Researcher: The target is the UPF0122 protein SAMEA4364220_00652 from Negativicutes, or possibly one domain of it: MLEKFLHMSALFDFYGPLLTDKQNRCLQMHLFEDFSLSEISAELGISRQAVYDMLKRSEQLMQQYEDKLGLAARSIKEKKELSSILNDLTQIEQEIHDDRLNNIIERISVLTSDSKEA

The starting binder is a nanobody, numbered sequentially rather than by an antibody scheme: QVQLVESGGGLVQAGGSLRLSCAASGFTDDPYAMAWFRRAPGKEREFVAAIDWSGGSTYYADSVKGRFTISRDHAKNTVSLQMNSLRPEDTAVYYCAATTIFIHHISDKEEYAYWGQGTRVTVSA

A model of the two together, with the target as the first chain:
């Protein structure tokens, strides 16, 4: 349950914009707003079967994109590596207190956080 | 075409046991979840048990906890429901259900797209 949700969330972060507006909205309601198929059906004015078919196709499309592009898997790997580097640099900075190192730490910190932050 | 075929229903005395099976065919992907629902005469379908296909986590309605066991066979794409200590109130048509998409309410019948024809279970006093 949780593992599949996290997987779909990661795919949606990268590939949601490549879906049609209806597919994107439908997935947003289902994944992040906790709407049931019946609730989405009522909100969008389409049958429950049409909601199911749209969600199924949207999941398949995103998985197909990930199978070819691997962006979600690569992002997870890169963030883990950068977080490890950040931890090492922070330890070194606590010993030498160099302003240039502080700047580098700050720049890496931005890369390991949500890219939508300002 | 996806097909779910239930088997194992029948007449059994109260306190007895019965094992239902559901064979799934025609899926291009592994199911996300499979479940059993039941409908007693004059009532709506109600949740009985479900299994998360990949993780193997099981879920049960309160009325059947400790008496029923759901299990899966990945190789045969089958799910089974072992029903022990049966009571007359367990009398119903039992339906197998499946979904191939993510769902967050595994006990909600509205989340399942594929359904079998049902198998009748009658528990006599």
């Amino acid at each position: 349950m949780l593992e599949k949700f996290l997987h779909m969330s990661a795919l949606f972060d990268f590939y949601g914009p490549l879906l049609t507006d209806k597919q994107n909205r439908c997935l947003q309601m289902h994944l992040f707003e906790d709407f049931s198929l019946s609730e989405i059906s009522a909100e969008l004015g389409i049958s429950r079967q049409a909601v199911y078919d749209m969600l199924k196709r949207s999941e398949q499309l995103m998985q197909q994109y990930e199978d070819k592009l691997g962006l979600a898997a690569r992002s997870i790997k890169e963030k883990k590596e950068l977080s490890s580097i950040l931890n090492d640099l922070t330890q070194i900075e606590q010993e030498i207190h160099d302003d240039r190192l502080n700047n580098i730490i700050e720049r890496i910190s931005v890369l390991t956080s949500d890219s939508k932050e300002a | 075409q996806v097909q779910l075929v239930e088997s194992g229903g029948g007449l059994v005395q109260a306190g007895g046991s019965l094992r239902l099976s559901c064979a799934a065919s025609g899926f291009t992907d592994d199911p996300y979840a499979m479940a059993w629902f039941r409908r007693a005469p004059g009532k709506e379908r109600e949740f009985v048990a479900a299994i998360d296909w990949s993780g193997g986590s099981t879920y049960y309605a309160d009325s059947v906890k400790g008496r029923f066991t759901i299990s899966r066979d990945h190789a045969k794409n089958t799910v089974s429901l072992q029903m022990n200590s049966l009571r007359p109130e367990d009398t119903a048509v039992y339906y197998c259900a499946a979904t191939t998409i993510f769902i967050h309410h595994i006990s909600d019948k509205e989340e399942y797209a594929y359904w079998g024809q049902g198998t009748r279970v009658t528990v006599s006093a």

What is the site like?

Modeller: It is mostly helical. The target offers nonpolar and aromatic surface at M1, F5, M8, L31, L37, Y52 and L55, positive charges at K4, R48 and K56, acids at D34 and E59, and polar groups at H30, S36, S38 and Q60. The starting nanobody has no reliable placement on the target. All structures and binding outcomes here are predicted, not measured.

Researcher: What happens with T99F, T100Q, I101Y and H105K together in the binder's CDR3?

Modeller: Computed binding goes down, so the start remains the running best. Neither design docks convincingly, leaving no contacts to explain the drop, and no single swap can be blamed.

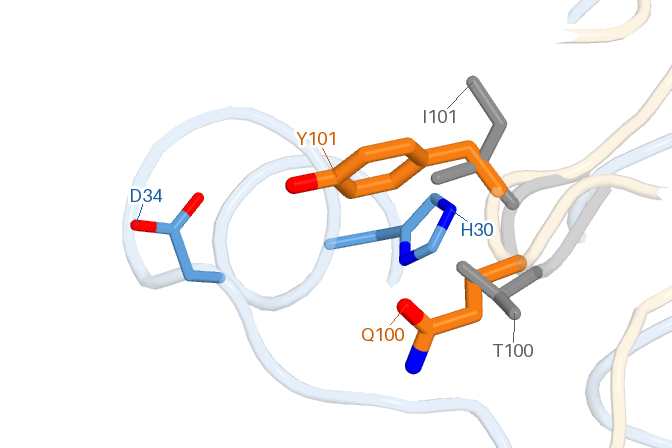
I101Y and T100Q near target H30 and D34, with the old binder laid onto the new pose, old side chains gray, new ones orange and target residues blue. The close-ups each come from a single predicted structure, whose polar contacts are dashed; a bond that most other predictions lack is treated as absent in the text.

Researcher: What about Y114E, at the far end of CDR3?

Modeller: Computed binding is essentially unchanged. Trading the ring for an acid leaves the nanobody's placement uncertain, and Y114 stays.

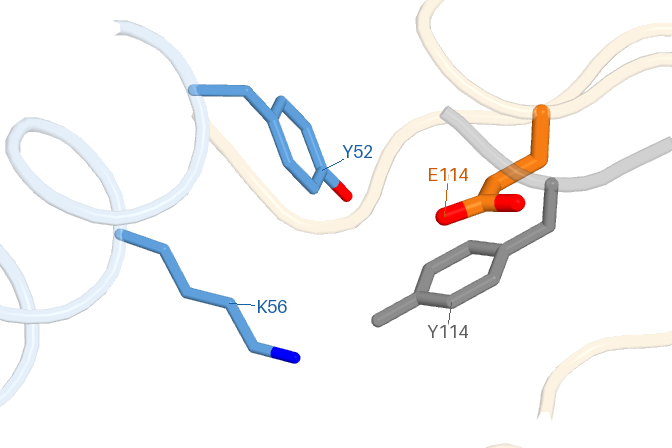
Y114E with target Y52 and K56.

Researcher: And Y32W, in CDR1?

Modeller: It is predicted to be harmless, but brings no gain. The larger ring does not settle the binder onto the target, so it is not kept.

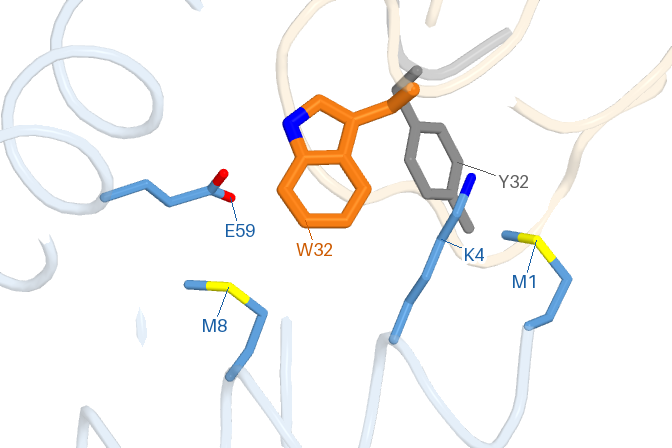
Y32W with target M1, K4, M8 and E59.

Researcher: What does T100E do in CDR3?

Modeller: Computed binding goes up sharply, and this candidate becomes the running best. A credible complex now appears. Binder E100 lies against target K56 and forms a salt bridge with it, while hydrogen bonding to target Y52, including through the backbone. Glutamate is longer than threonine and negatively charged, so it plausibly reaches the lysine and anchors the loop.

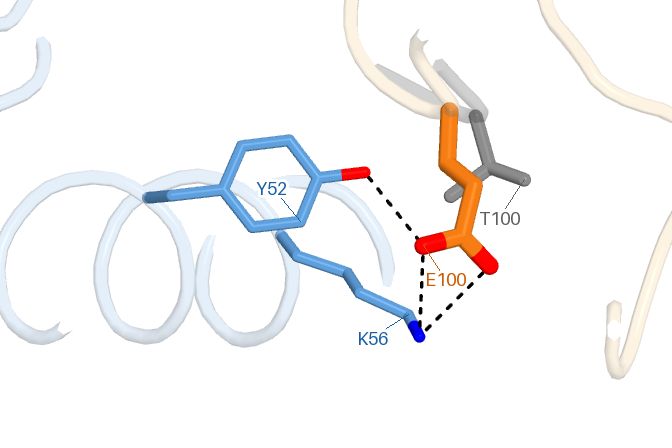
T100E with target Y52 and K56.

Researcher: With E100 in place, how does F102R fare in the same loop?

Modeller: It is predicted to be very harmful. Binder F102 rests against target K4, F5 and L31, with backbone hydrogen bonds to H30 and E59. With arginine, there is no longer a trustworthy pose. A positive charge probably suits neither that greasy patch nor the nearby lysine.

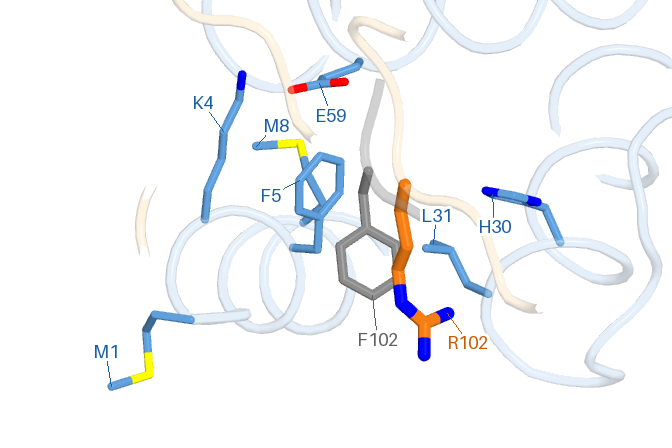
F102R with target K4, F5, H30, L31 and E59.

Researcher: And next door, I101L?

Modeller: Computed binding goes down. Binder I101 sits against target Y52, L55, K56 and E59. Leucine keeps the others but loses E59, and the backbone hydrogen bond from binder F102 to E59 goes too. The side chains are equal in size, so isoleucine's branching near the backbone may position the loop better.

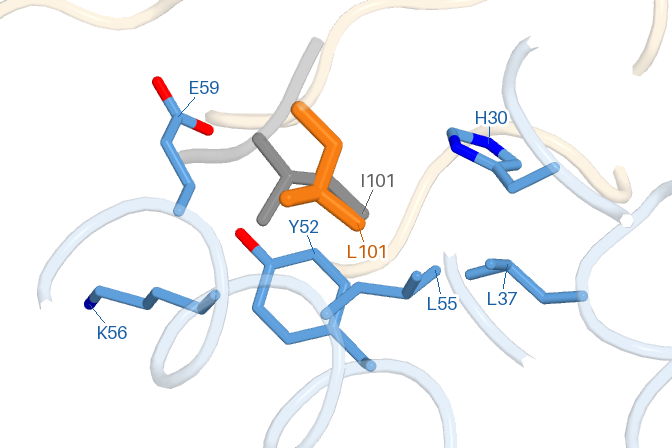
I101L with target Y52, L55, K56 and E59.

Researcher: What comes of F102S?

Modeller: This swap is predicted to be harmful, though less so than arginine. Serine touches target K4, F5 and M8, keeps the backbone bonds to H30 and E59, and adds hydrogen bonds to both. However, it gives up target L31, binder I101 loses its contact with E59, and binder H104 loses its bond to the L31 backbone. The new polar contacts apparently cannot replace the ring.

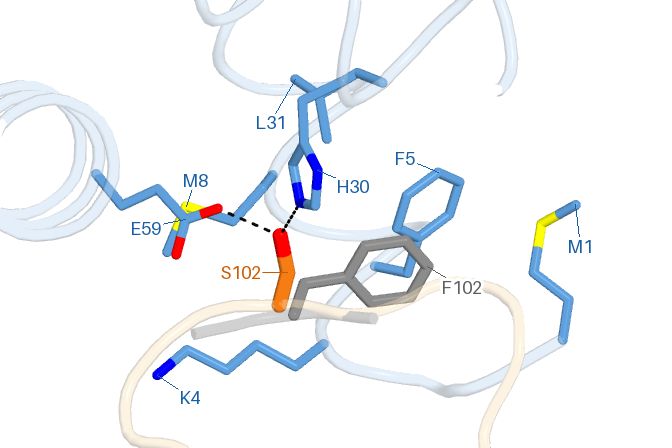
F102S with target K4, F5, M8, H30, L31 and E59.

Researcher: How about T99W, earlier in CDR3?

Modeller: Computed binding goes down steeply. Binder T99 only grazes target Y52, yet with tryptophan the complex becomes uncertain. The bulky ring may crowd the interface or reshape the loop just before E100.

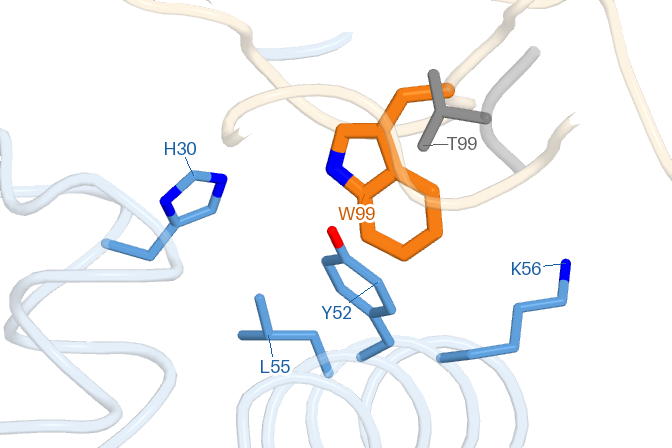
T99W with target H30, Y52, L55 and K56.

Researcher: And T99Y?

Modeller: That is also predicted to be very harmful. Tyrosine retains a hydroxyl, but threonine's light touch on target Y52 again gives way to an unreliable pose. Bulk is the likely common problem.

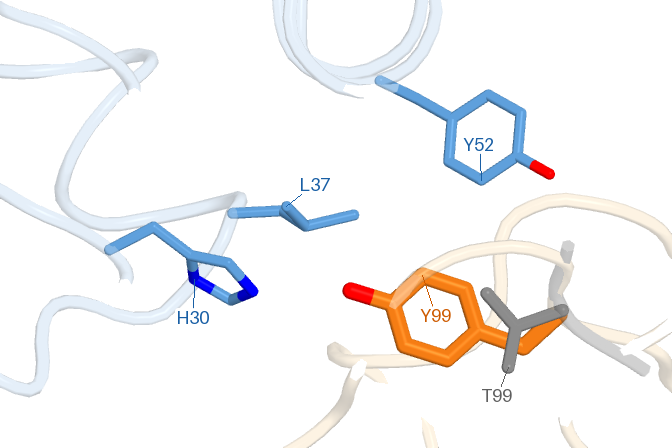
T99Y with target H30, L37 and Y52.

Researcher: What does I101Q do?

Modeller: It sends computed binding far down. Isoleucine's fit against target Y52, L55, K56 and E59 is replaced by no dependable docking at all. A polar amide is probably a poor match for the ring and hydrocarbon stretches there, which would explain why leucine costs less.

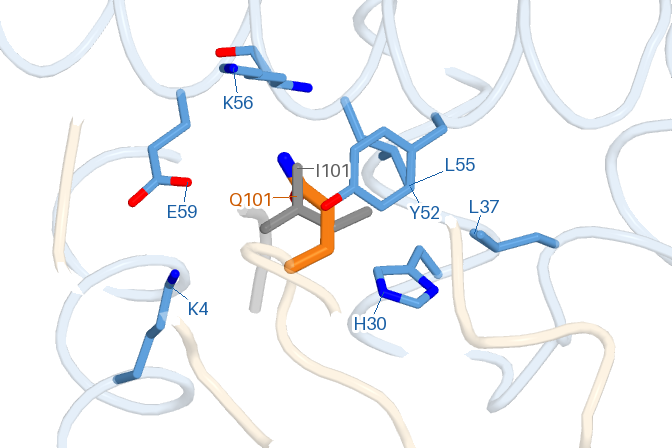
I101Q with target L37, Y52, L55, K56 and E59.

Researcher: How does F102L compare with the running best?

Modeller: Computed binding goes down a long way. Where phenylalanine covers target K4, F5 and L31, leucine yields no convincing complex. Being hydrophobic is apparently not enough, and the flat ring's shape may matter. The contacts do not settle why leucine fares worse than serine, though serine's hydrogen bonds could partly compensate.

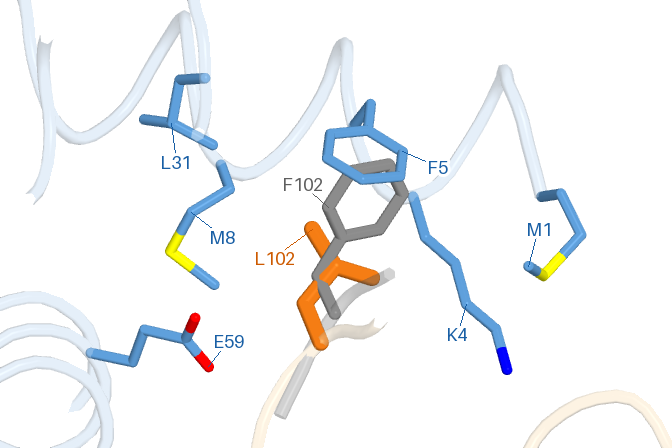
F102L with target K4, F5, M8 and L31.

Researcher: Further along CDR3, what about E110D?

Modeller: It is predicted to be helpful, and joins T100E in the running best. Binder E110 has a hydrogen bond to target S38 and a backbone bond to R48. Aspartate keeps these, nestles against S38, and adds a salt bridge with R48 and hydrogen bonds to S36 and the backbone of L37 and S38. The shorter side chain seems to place the same charge more suitably. Elsewhere, binder F102 gains contact with target M8 but loses its backbone bond to H30, while binder E111 gains a hydrogen bond to H30.

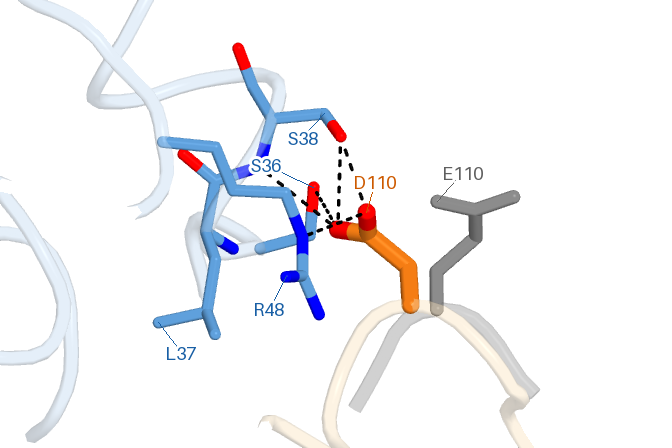
E110D with target S36, L37, S38 and R48.

Researcher: What about a candidate combining D29F in CDR1, G55D in CDR2, and I103T and I106P in CDR3?

Modeller: Computed binding goes up, and all four swaps enter the running best. Binder positions 29, 55 and 106 have no consistent target contact beforehand. Now F29 leans on target Q60, P106 rests on M1, and D55 brushes K4. Binder T103 skims target H30, as isoleucine does, and also M1.

Unchanged residues respond too. Target K4 gains a salt bridge with binder D52 and a hydrogen bond with binder S54. Binder I101 reaches target L37, although binder H104 loses its bond to the H30 backbone. The broader interface may explain the gain, but no swap can be credited alone.

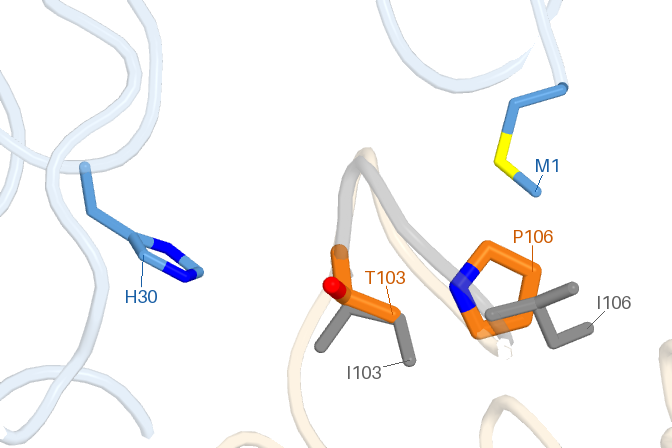
I103T and I106P with target M1 and H30.

Researcher: What happens with S54A in CDR2?

Modeller: Computed binding holds about level, and S54 stays. Alanine loses the hydrogen bond to target K4 and makes only glancing contact. That bond seems to contribute little, perhaps because binder D52 already pairs with the lysine.

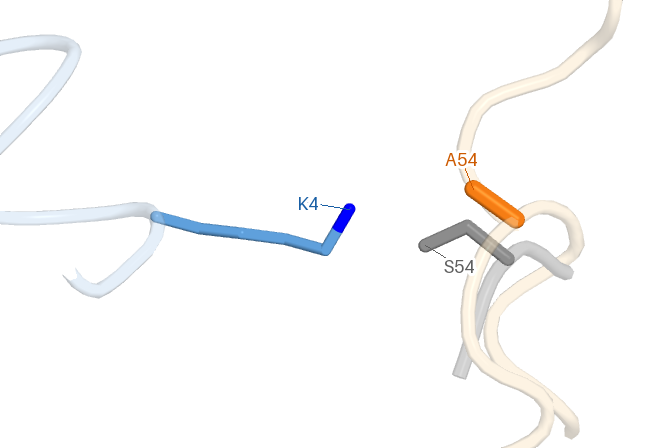
S54A with target K4.

Researcher: And E100V, F102Y, T103I and H105R together in CDR3?

Modeller: The combination is predicted to be very harmful. V100 keeps the backbone bond to target Y52 and still touches K56, but loses the salt bridge and the other hydrogen bond to Y52. Y102 retains phenylalanine's contacts except target M1, and position 103 stays peripheral. R105 trades histidine's hydrogen bond and close fit with target D34 for a salt bridge.

Binder H104 gains contact with target D34 and a bond to the H30 backbone, and binder Y114 bonds to target K56, without rescuing the candidate. Losing E100 is a reasonable suspect given T100E, but these swaps are not separated.

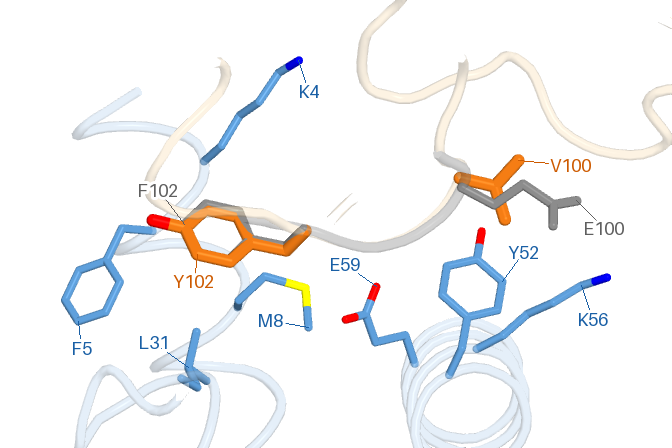
F102Y and E100V with target K4, F5, M8, L31, Y52, K56 and E59.

Researcher: Which design is best overall?

Modeller: The one carrying D29F, G55D, T100E, I103T, I106P and E110D: QVQLVESGGGLVQAGGSLRLSCAASGFTFDPYAMAWFRRAPGKEREFVAAIDWSDGSTYYADSVKGRFTISRDHAKNTVSLQMNSLRPEDTAVYYCAATEIFTHHPSDKDEYAYWGQGTRVTVSA

Its computed binding is far above the start's, and the modelled interface is moderately confident.

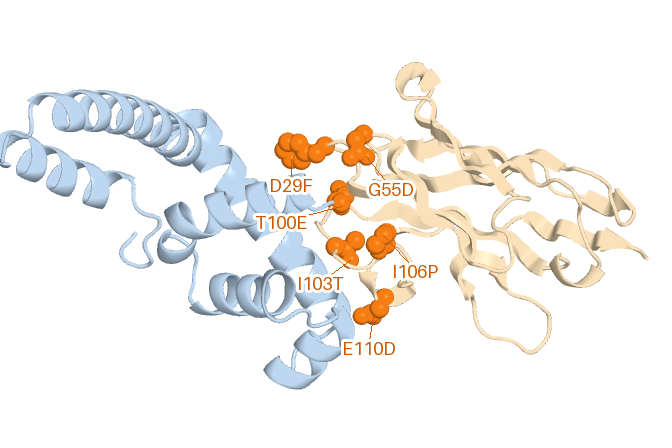
The whole final complex, with the target pale blue, the binder pale orange and side chains that differ from the start as orange spheres.

Researcher: What does this target want from a binder?

Modeller: The predictions favor an interface carried by CDR3, with acids flanking a closely fitted nonpolar core. On the binder, that means glutamate at 100 for target K56 and Y52, and the shorter aspartate at 110 for target R48 and S38. Between them, they favor isoleucine at 101 against target L37, Y52 and L55, and phenylalanine at 102 against target M1, K4, F5, M8 and L31.

Around that core, binder H104 meets target F5 and L31, H105 meets D34, and D52 pairs with K4. Binder F29 and P106 extend the contact surface, though they are supported only as part of a group, while the S54 hydroxyl looks dispensable.

The predictions argue against large aromatics at binder position 99, leucine or glutamine at 101, arginine, leucine or serine at 102, and probably removing the acid at 100. Even conservative swaps move computed binding in either direction here, so length and shape deserve as much attention as charge and hydrophobicity.